# Shaping a nanobody against a helical surface of ATPase P

The site on this target, ATPase P from Spirochaetales, is a largely helical patch where alanines and leucines lie among charged and polar residues. The chemical problem is to cover such a surface while compensating any polar group that loses its contact with water.

The target sequence, possibly a single domain of the protein: MVVSYSEGRIRLRFRELRNPLAAAAAEARIRAVQGVTKVAVKVLTGSILIEFDPEVLPLKKLIELGKKELGVLGLSIDIPGLPQD

The starting binder, a 124-residue nanobody: QVQLQESGGGLVQAGGSLRLSCAASGRTDNIRLRGWFRQAPGKEREFVAAVRLRPGDTYYADSVKGRFTISRDNAKNTVFLQMNSLKPEDTAVYYCAGLEIVRTGGILTFTNYWGKGTQVTVSS

Folding the sequences together gives this model.
Amino acid sequence: MVVSYSEGRIRLRFRELRNPLAAAAAEARIRAVQGVTKVAVKVLTGSILIEFDPEVLPLKKLIELGKKELGVLGLSIDIPGLPQD
Amino acid sequence: QVQLQESGGGLVQAGGSLRLSCAASGRTDNIRLRGWFRQAPGKEREFVAAVRLRPGDTYYADSVKGRFTISRDNAKNTVFLQMNSLKPEDTAVYYCAGLEIVRTGGILTFTNYWGKGTQVTVSS
Repeated sequence: MVVSYSEGRIRLRFRELRNPLAAAAAEARIRAVQGVTKVAVKVLTGSILIEFDPEVLPLKKLIELGKKELGVLGLSIDIPGLPQD
Repeated sequence: QVQLQESGGGLVQAGGSLRLSCAASGRTDNIRLRGWFRQAPGKEREFVAAVRLRPGDTYYADSVKGRFTISRDNAKNTVFLQMNSLKPEDTAVYYCAGLEIVRTGGILTFTNYWGKGTQVTVSS
């Protein structure tokens, strides 16, 4: 679920991120992506804040990478509130 | 139930190395992610490293990248943390962690398992 979005900054919420080991793995993976400048996870609420340079990393690409990462953990993620296609 | 047992902690001089082991026993078939956290006195528990059991991708905290390596032995249900170039700030109790994910009738159940911890002390 998209909690908030502005250029270069997005906050998402996933139930899976309310798990410390999953949250830590996701944070480490996303922080390593070129163009990401900040990652913060709040385990209590399952939210992740990502700040990024949209000239280097377009939002669509960031969302694609996030879906792939969670899918490899065996979790299906639907992100309502984002444009389809 | 899953039980995690750490070993390999101890006292080491700065610049030295240690290898931690974490053996898992019991019902381990649905463990998807294993890893290490650490807690220094007066600080919150912090992430160190994790490994995804399939296909084996690894993840590291920035403070340990290039110095620590997580690995696994699938046949022994054991995860390792090779710690090189140790610094006094690495001093902490190191906890092994596991994440079980079970899907039953479209419902996902997430279960965290923790070991009891092993002390690592790095002297200057």

All structures and binding effects here are computed estimates and would need testing by experiment. Residues are numbered sequentially along each chain, not by an antibody scheme.

The binder meets the target with its three variable loops, CDR1 to CDR3, and with the framework residues Phe37, Phe47 and Trp114. Each step is compared with the parent sequence, the best design up to that point.

## Step 1: N112F

In the binder's CDR3, Asn112 forms a hydrogen bond with target Asn19. The N112F variant ranks far lower, and the parent stays. No reliable binding arrangement emerges, but the bulky ring probably suits this spot poorly, and it cannot replace the hydrogen bond.

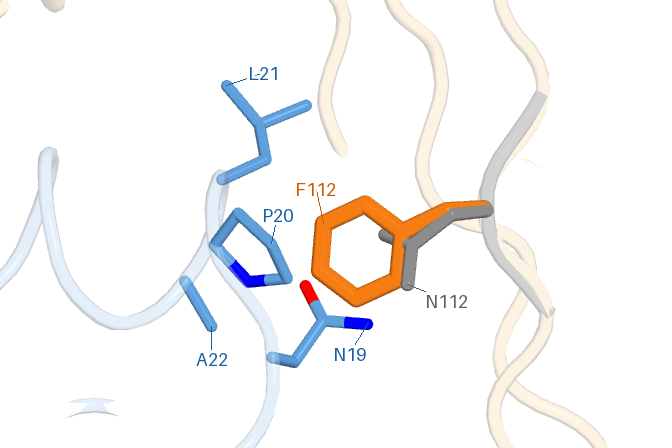
N112F laid onto the earlier design's pose near target Asn19, Pro20, Leu21 and Ala22, with the old side chain gray, the new one orange and the target blue. The close-ups each come from a single predicted structure, whose polar contacts are dashed; a bond that most other predictions lack is treated as absent in the text.

## Step 2: Y59W, L99W and R103Y

Binder Tyr59 in CDR2 rests on target Ala25 and Arg29. In CDR3, Leu99 lies against target Asn19 and Ala22, while Arg103 grazes target Gly74. Together the changes are predicted to destabilize the complex severely, and they are dropped. The binder's placement becomes uncertain. Two tryptophans may overcrowd the interface, though no single change can be blamed.

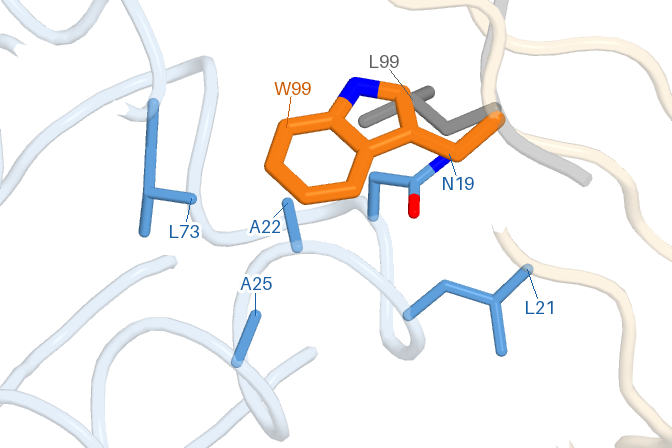
L99W beside target Asn19, Leu21, Ala22, Ala25 and Leu73.

## Step 3: P55N

The binder's Pro55, in CDR2, has no persistent target contact. With asparagine the design ranks about level, so proline remains. The new amide only brushes target Val72, whose nonpolar side chain offers it no hydrogen bond.

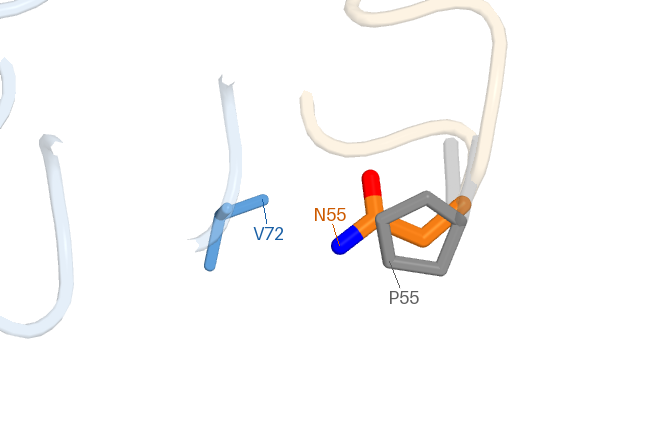
P55N near target Val72.

## Step 4: Y59F

This change removes the hydroxyl from binder Tyr59, which lies over target Ala25 and Arg29. The ranking hardly moves, and the parent is retained. Phe59 contacts target Ala28 and Arg29, and binder Phe110 gains target Ala22. The hydroxyl appears dispensable in this parent.

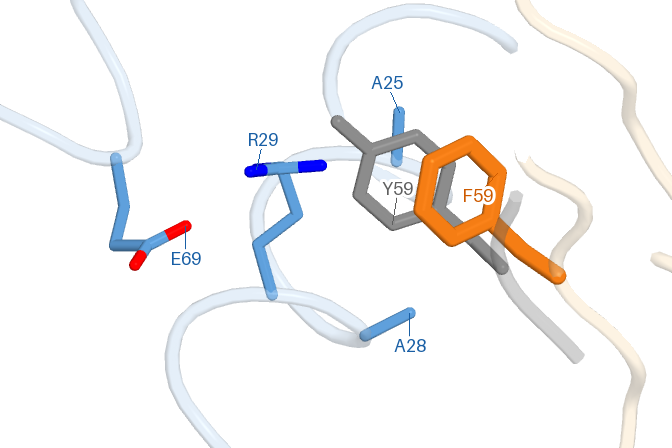
Y59F with target Ala25, Ala28, Arg29 and Glu69.

## Step 5: Y59R

Here arginine replaces the same binder ring over target Ala25 and Arg29. A large destabilization is predicted, so Tyr59 stays. The variant has no dependable pose, but a plausible cause is that it gives up a flat packing surface and brings positive charge toward target Arg29.

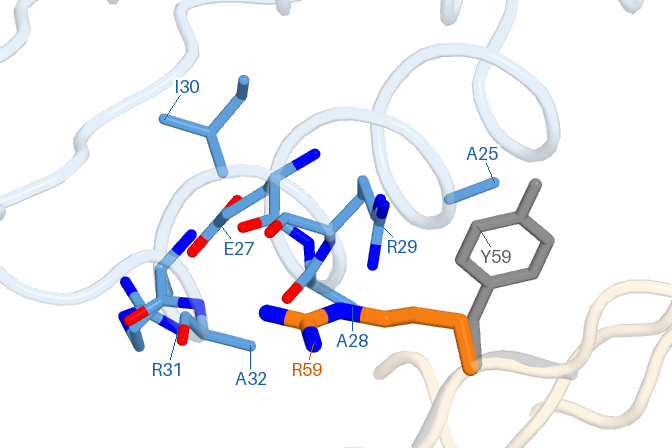
Y59R laid onto the earlier design's pose near target Ala25, Ala28, Arg29 and their neighbors.

## Step 6: R103N

Binder Arg103 makes only glancing contact with target Gly74. R103N ranks much like the parent and is not adopted. Asparagine makes no lasting contact, which suggests that the arginine contributes little.

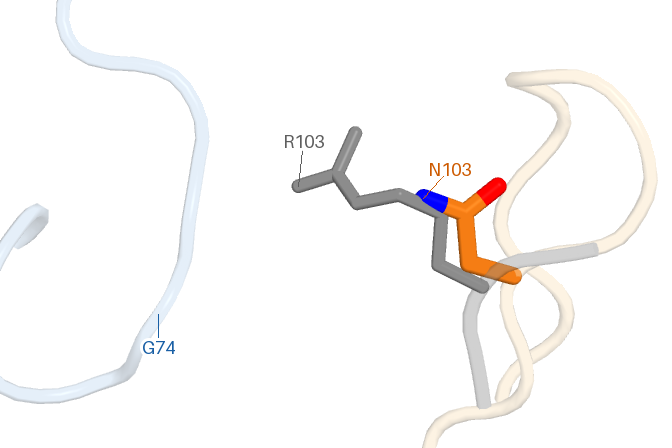
R103N near target Gly74.

## Step 7: R52L

In CDR2, binder Arg52 lies against target Val72 and Leu73. Leucine ranks far higher, and this variant becomes the parent sequence.

Leu52 keeps both contacts. Elsewhere in the binder, Arg32 gains a hydrogen bond to the backbone of target Val72, Leu33 reaches target Ala25, and Tyr59 reaches target Ala28. Leucine probably covers the nonpolar patch without the cost of partly burying a charge, letting its neighbors settle closer.

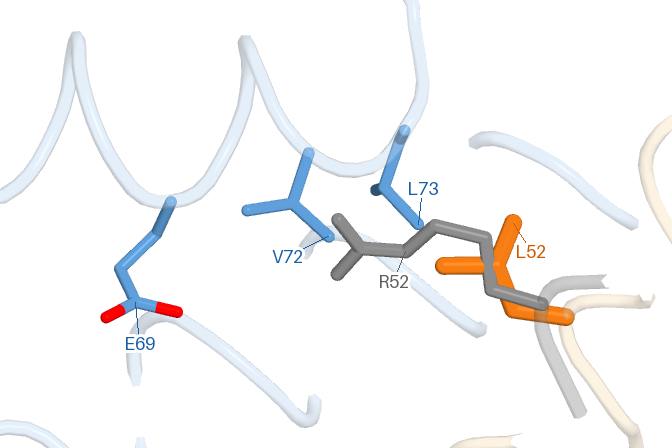
R52L with target Glu69, Val72 and Leu73.

## Step 8: G35L

Binder Gly35, in CDR1, is just within reach of target Leu21. The leucine variant ranks lower and is set aside.

Leu35 does pack against target Leu21, and binder Phe37, Phe47 and Phe110 gain alanine contacts. However, binder Leu33, Phe37 and Leu99 lose target Leu21, Pro20 and Asn19, respectively. The added side chain seems to push the target out of its seat.

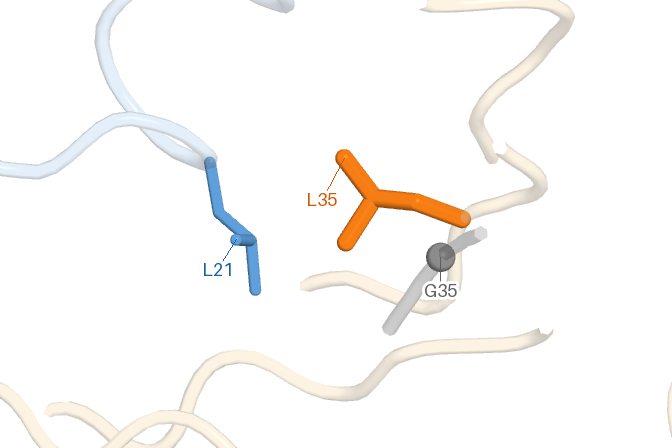
G35L beside target Leu21.

## Step 9: P55I

Isoleucine now replaces binder Pro55, which still lacks a steady partner. The change is predicted to stabilize the complex and is carried forward.

Ile55 only skims target Val72, and binder Arg32 loses its hydrogen bond to that residue's backbone, so the contacts do not explain the gain. A nonpolar group may suit this edge better than the asparagine tried earlier, although the parents differ.

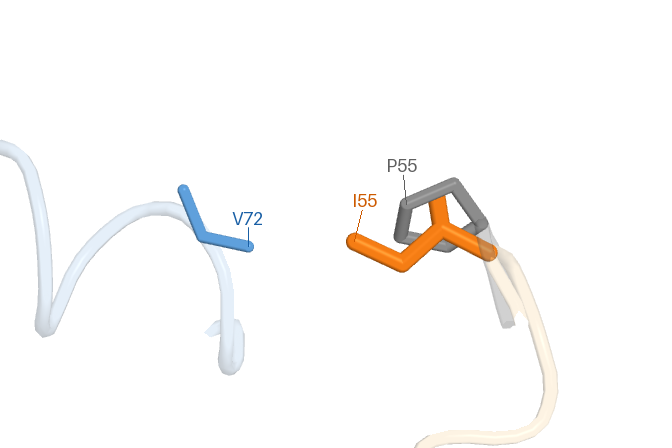
P55I near target Val72.

## Step 10: L33E

The binder's Leu33, in CDR1, covers target Leu21 and Ala25. Glutamate is predicted to destabilize the complex, and the parent stands. Glu33 keeps target Leu21 but loses Ala25, while binder Leu52 loses target Val72. In this sequence, a carboxylate probably compensates poorly for the lost packing.

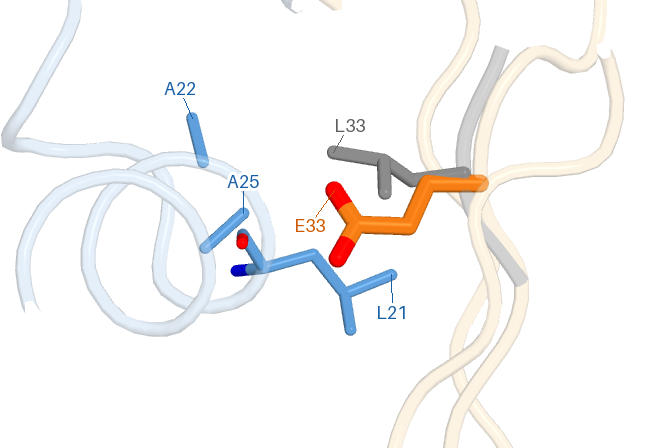
L33E with target Leu21, Ala22 and Ala25.

## Step 11: L108N

Binder Leu108, in CDR3, has a backbone-mediated hydrogen bond with target Arg15. L108N leaves the ranking essentially unchanged and is not kept. The bond gives way to light contacts with target Arg15, Gly74 and Ser76, so it appears not to be essential.

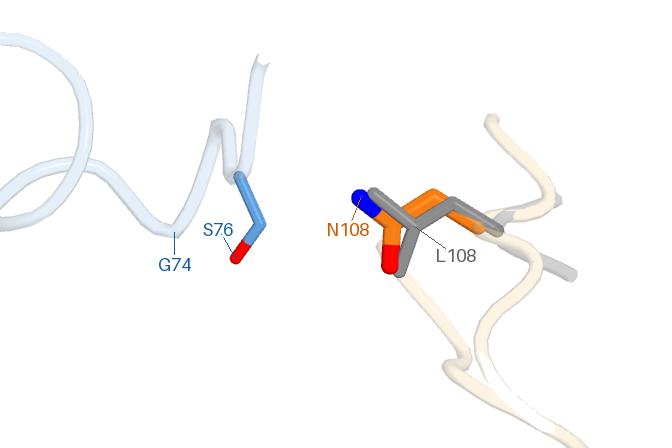
L108N near target Gly74 and Ser76.

## Step 12: G35Y

Tyrosine replaces binder Gly35 at the edge of target Leu21. This design ranks far lower, so glycine remains.

Tyr35 packs against target Leu21 and hydrogen-bonds to its backbone, and binder Phe110, Asn112 and Trp114 also gain contacts. Yet binder Leu33, Phe37 and Tyr59 lose target Leu21, Pro20 and Ala25, respectively. As with leucine, bulk here seems to disturb a better arrangement, despite the new contacts.

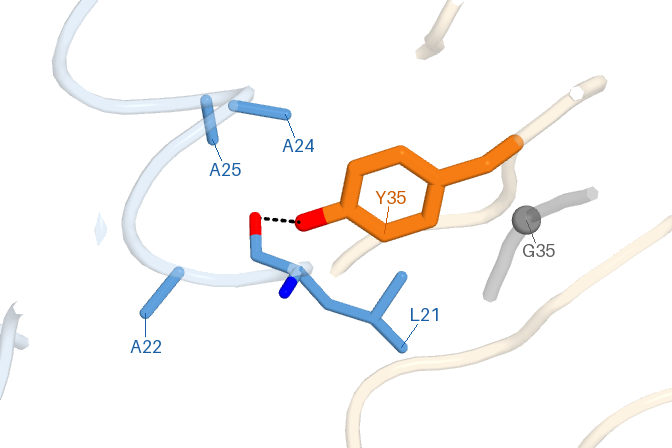
G35Y with target Leu21, Ala22, Ala24 and Ala25.

## Step 13: L33E, L108N and N112T

In the parent, binder Leu33 covers target Leu21 and Ala25, while binder Leu108 and Asn112 hydrogen-bond to target Arg15 and Asn19, respectively. The combination ranks higher, and all three changes enter the parent sequence.

Thr112 preserves the bond to target Asn19, Asn108 bonds to the backbone of target Gly74, and Glu33 retains only target Leu21. Binder Phe110 trades target Asn19 for Ala22 and Gly74, and binder Leu52 loses target Val72.

Alone in the same parent, L33E ranked lower and L108N ranked level. The gain may therefore come from N112T or from cooperation among the changes, perhaps through a reseated CDR3. Because N112T is not tested alone, the credit remains unassigned.

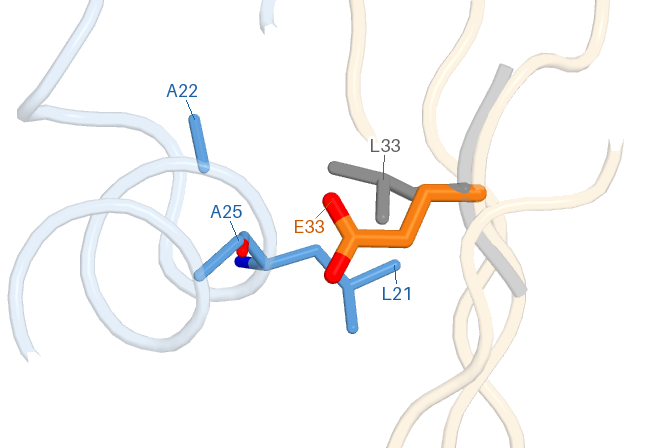
L33E with target Leu21, Ala22 and Ala25.

## Step 14: L52E

Binder Leu52 now rests on target Leu73. With glutamate the design ranks lower, and leucine is retained. Glu52 holds no stable contact. Together with Step 7, this suggests that the patch prefers hydrocarbon to a charge of either sign.

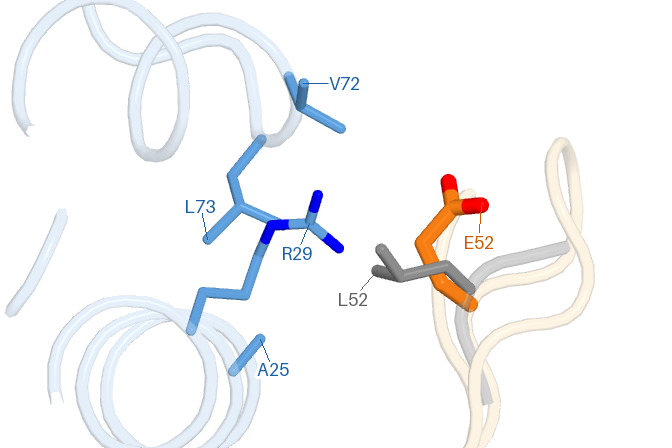
L52E with target Ala25, Arg29, Val72 and Leu73.

## Step 15: G35N, L52Y and D57N

Binder Gly35 grazes target Leu21, binder Leu52 contacts target Leu73, and binder Asp57 in CDR2 forms a salt bridge with target Arg29. The three changes are predicted to destabilize the complex greatly, and none is kept. No trustworthy pose is found. Crowding at binder positions 35 and 52 and loss of the charge pair could each contribute.

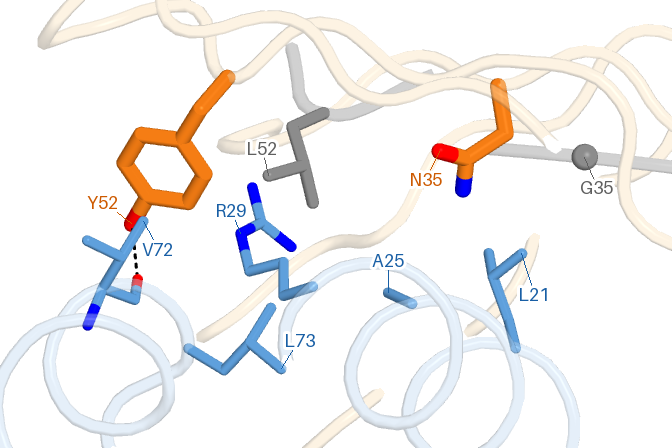
L52Y and G35N with target Leu21, Ala25, Arg29, Val72 and Leu73.

## Step 16: R34E

The binder's Arg34, in CDR1, lies at the fringe of target Leu21. Reversing its charge has no clear effect on the ranking, and the parent stays. Glu34 makes the same faint contact, so charge here seems to matter little.

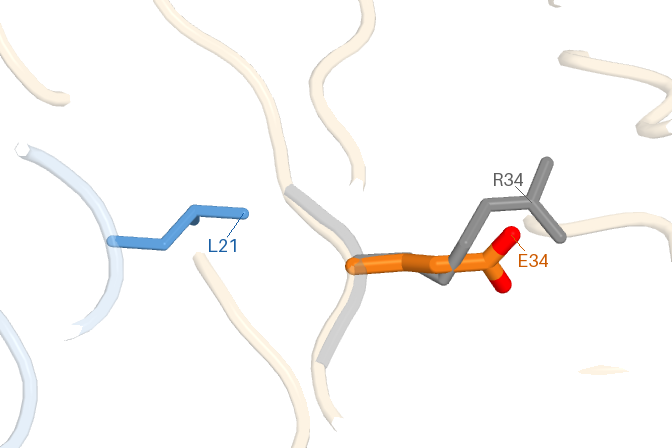
R34E near target Leu21.

## The final design

The best design comes from Step 13 and carries L33E, R52L, P55I, L108N and N112T. It ranks far higher than the start, and its interface is predicted with confidence.

Its sequence: QVQLQESGGGLVQAGGSLRLSCAASGRTDNIRERGWFRQAPGKEREFVAAVLLRIGDTYYADSVKGRFTISRDNAKNTVFLQMNSLKPEDTAVYYCAGLEIVRTGGINTFTTYWGKGTQVTVSS

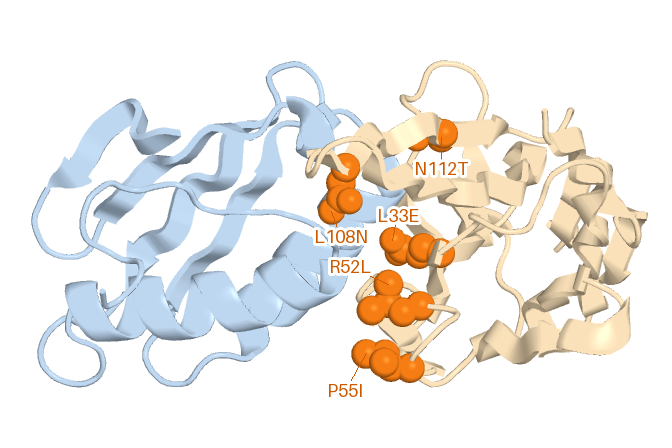
The final complex, with the target pale blue, the binder pale orange and the side chains that differ from the start as orange spheres.

## What this target wants from a binder

The predictions favor a largely nonpolar cradle for target Pro20, Leu21, Ala22 and Ala24, built from binder Phe37, Phe47, Ala97, Leu99, Phe110 and Trp114. Phe110 also reaches target Glu16, Gly74 and Leu75. Most of these positions are not varied, so their importance is inferred from contacts.

The clearest predicted gain comes from leucine at binder position 52, against target Leu73, and isoleucine at 55 adds a further benefit. Binder position 59 suits a tyrosine or phenylalanine ring against the helix bearing target Arg29, with binder Asp57 supplying the opposite charge.

Compact polar side chains serve the edges: threonine or asparagine at binder position 112 bonds to target Asn19, and Asn108 bonds to the backbone of target Gly74. Binder positions 34 and 103 appear tolerant.

The predictions argue against replacing binder Gly35 with a bulky residue, placing a charge at 52, or using arginine at 59 or phenylalanine at 112. Glutamate at binder position 33 is supported only in company with Asn108 and Thr112.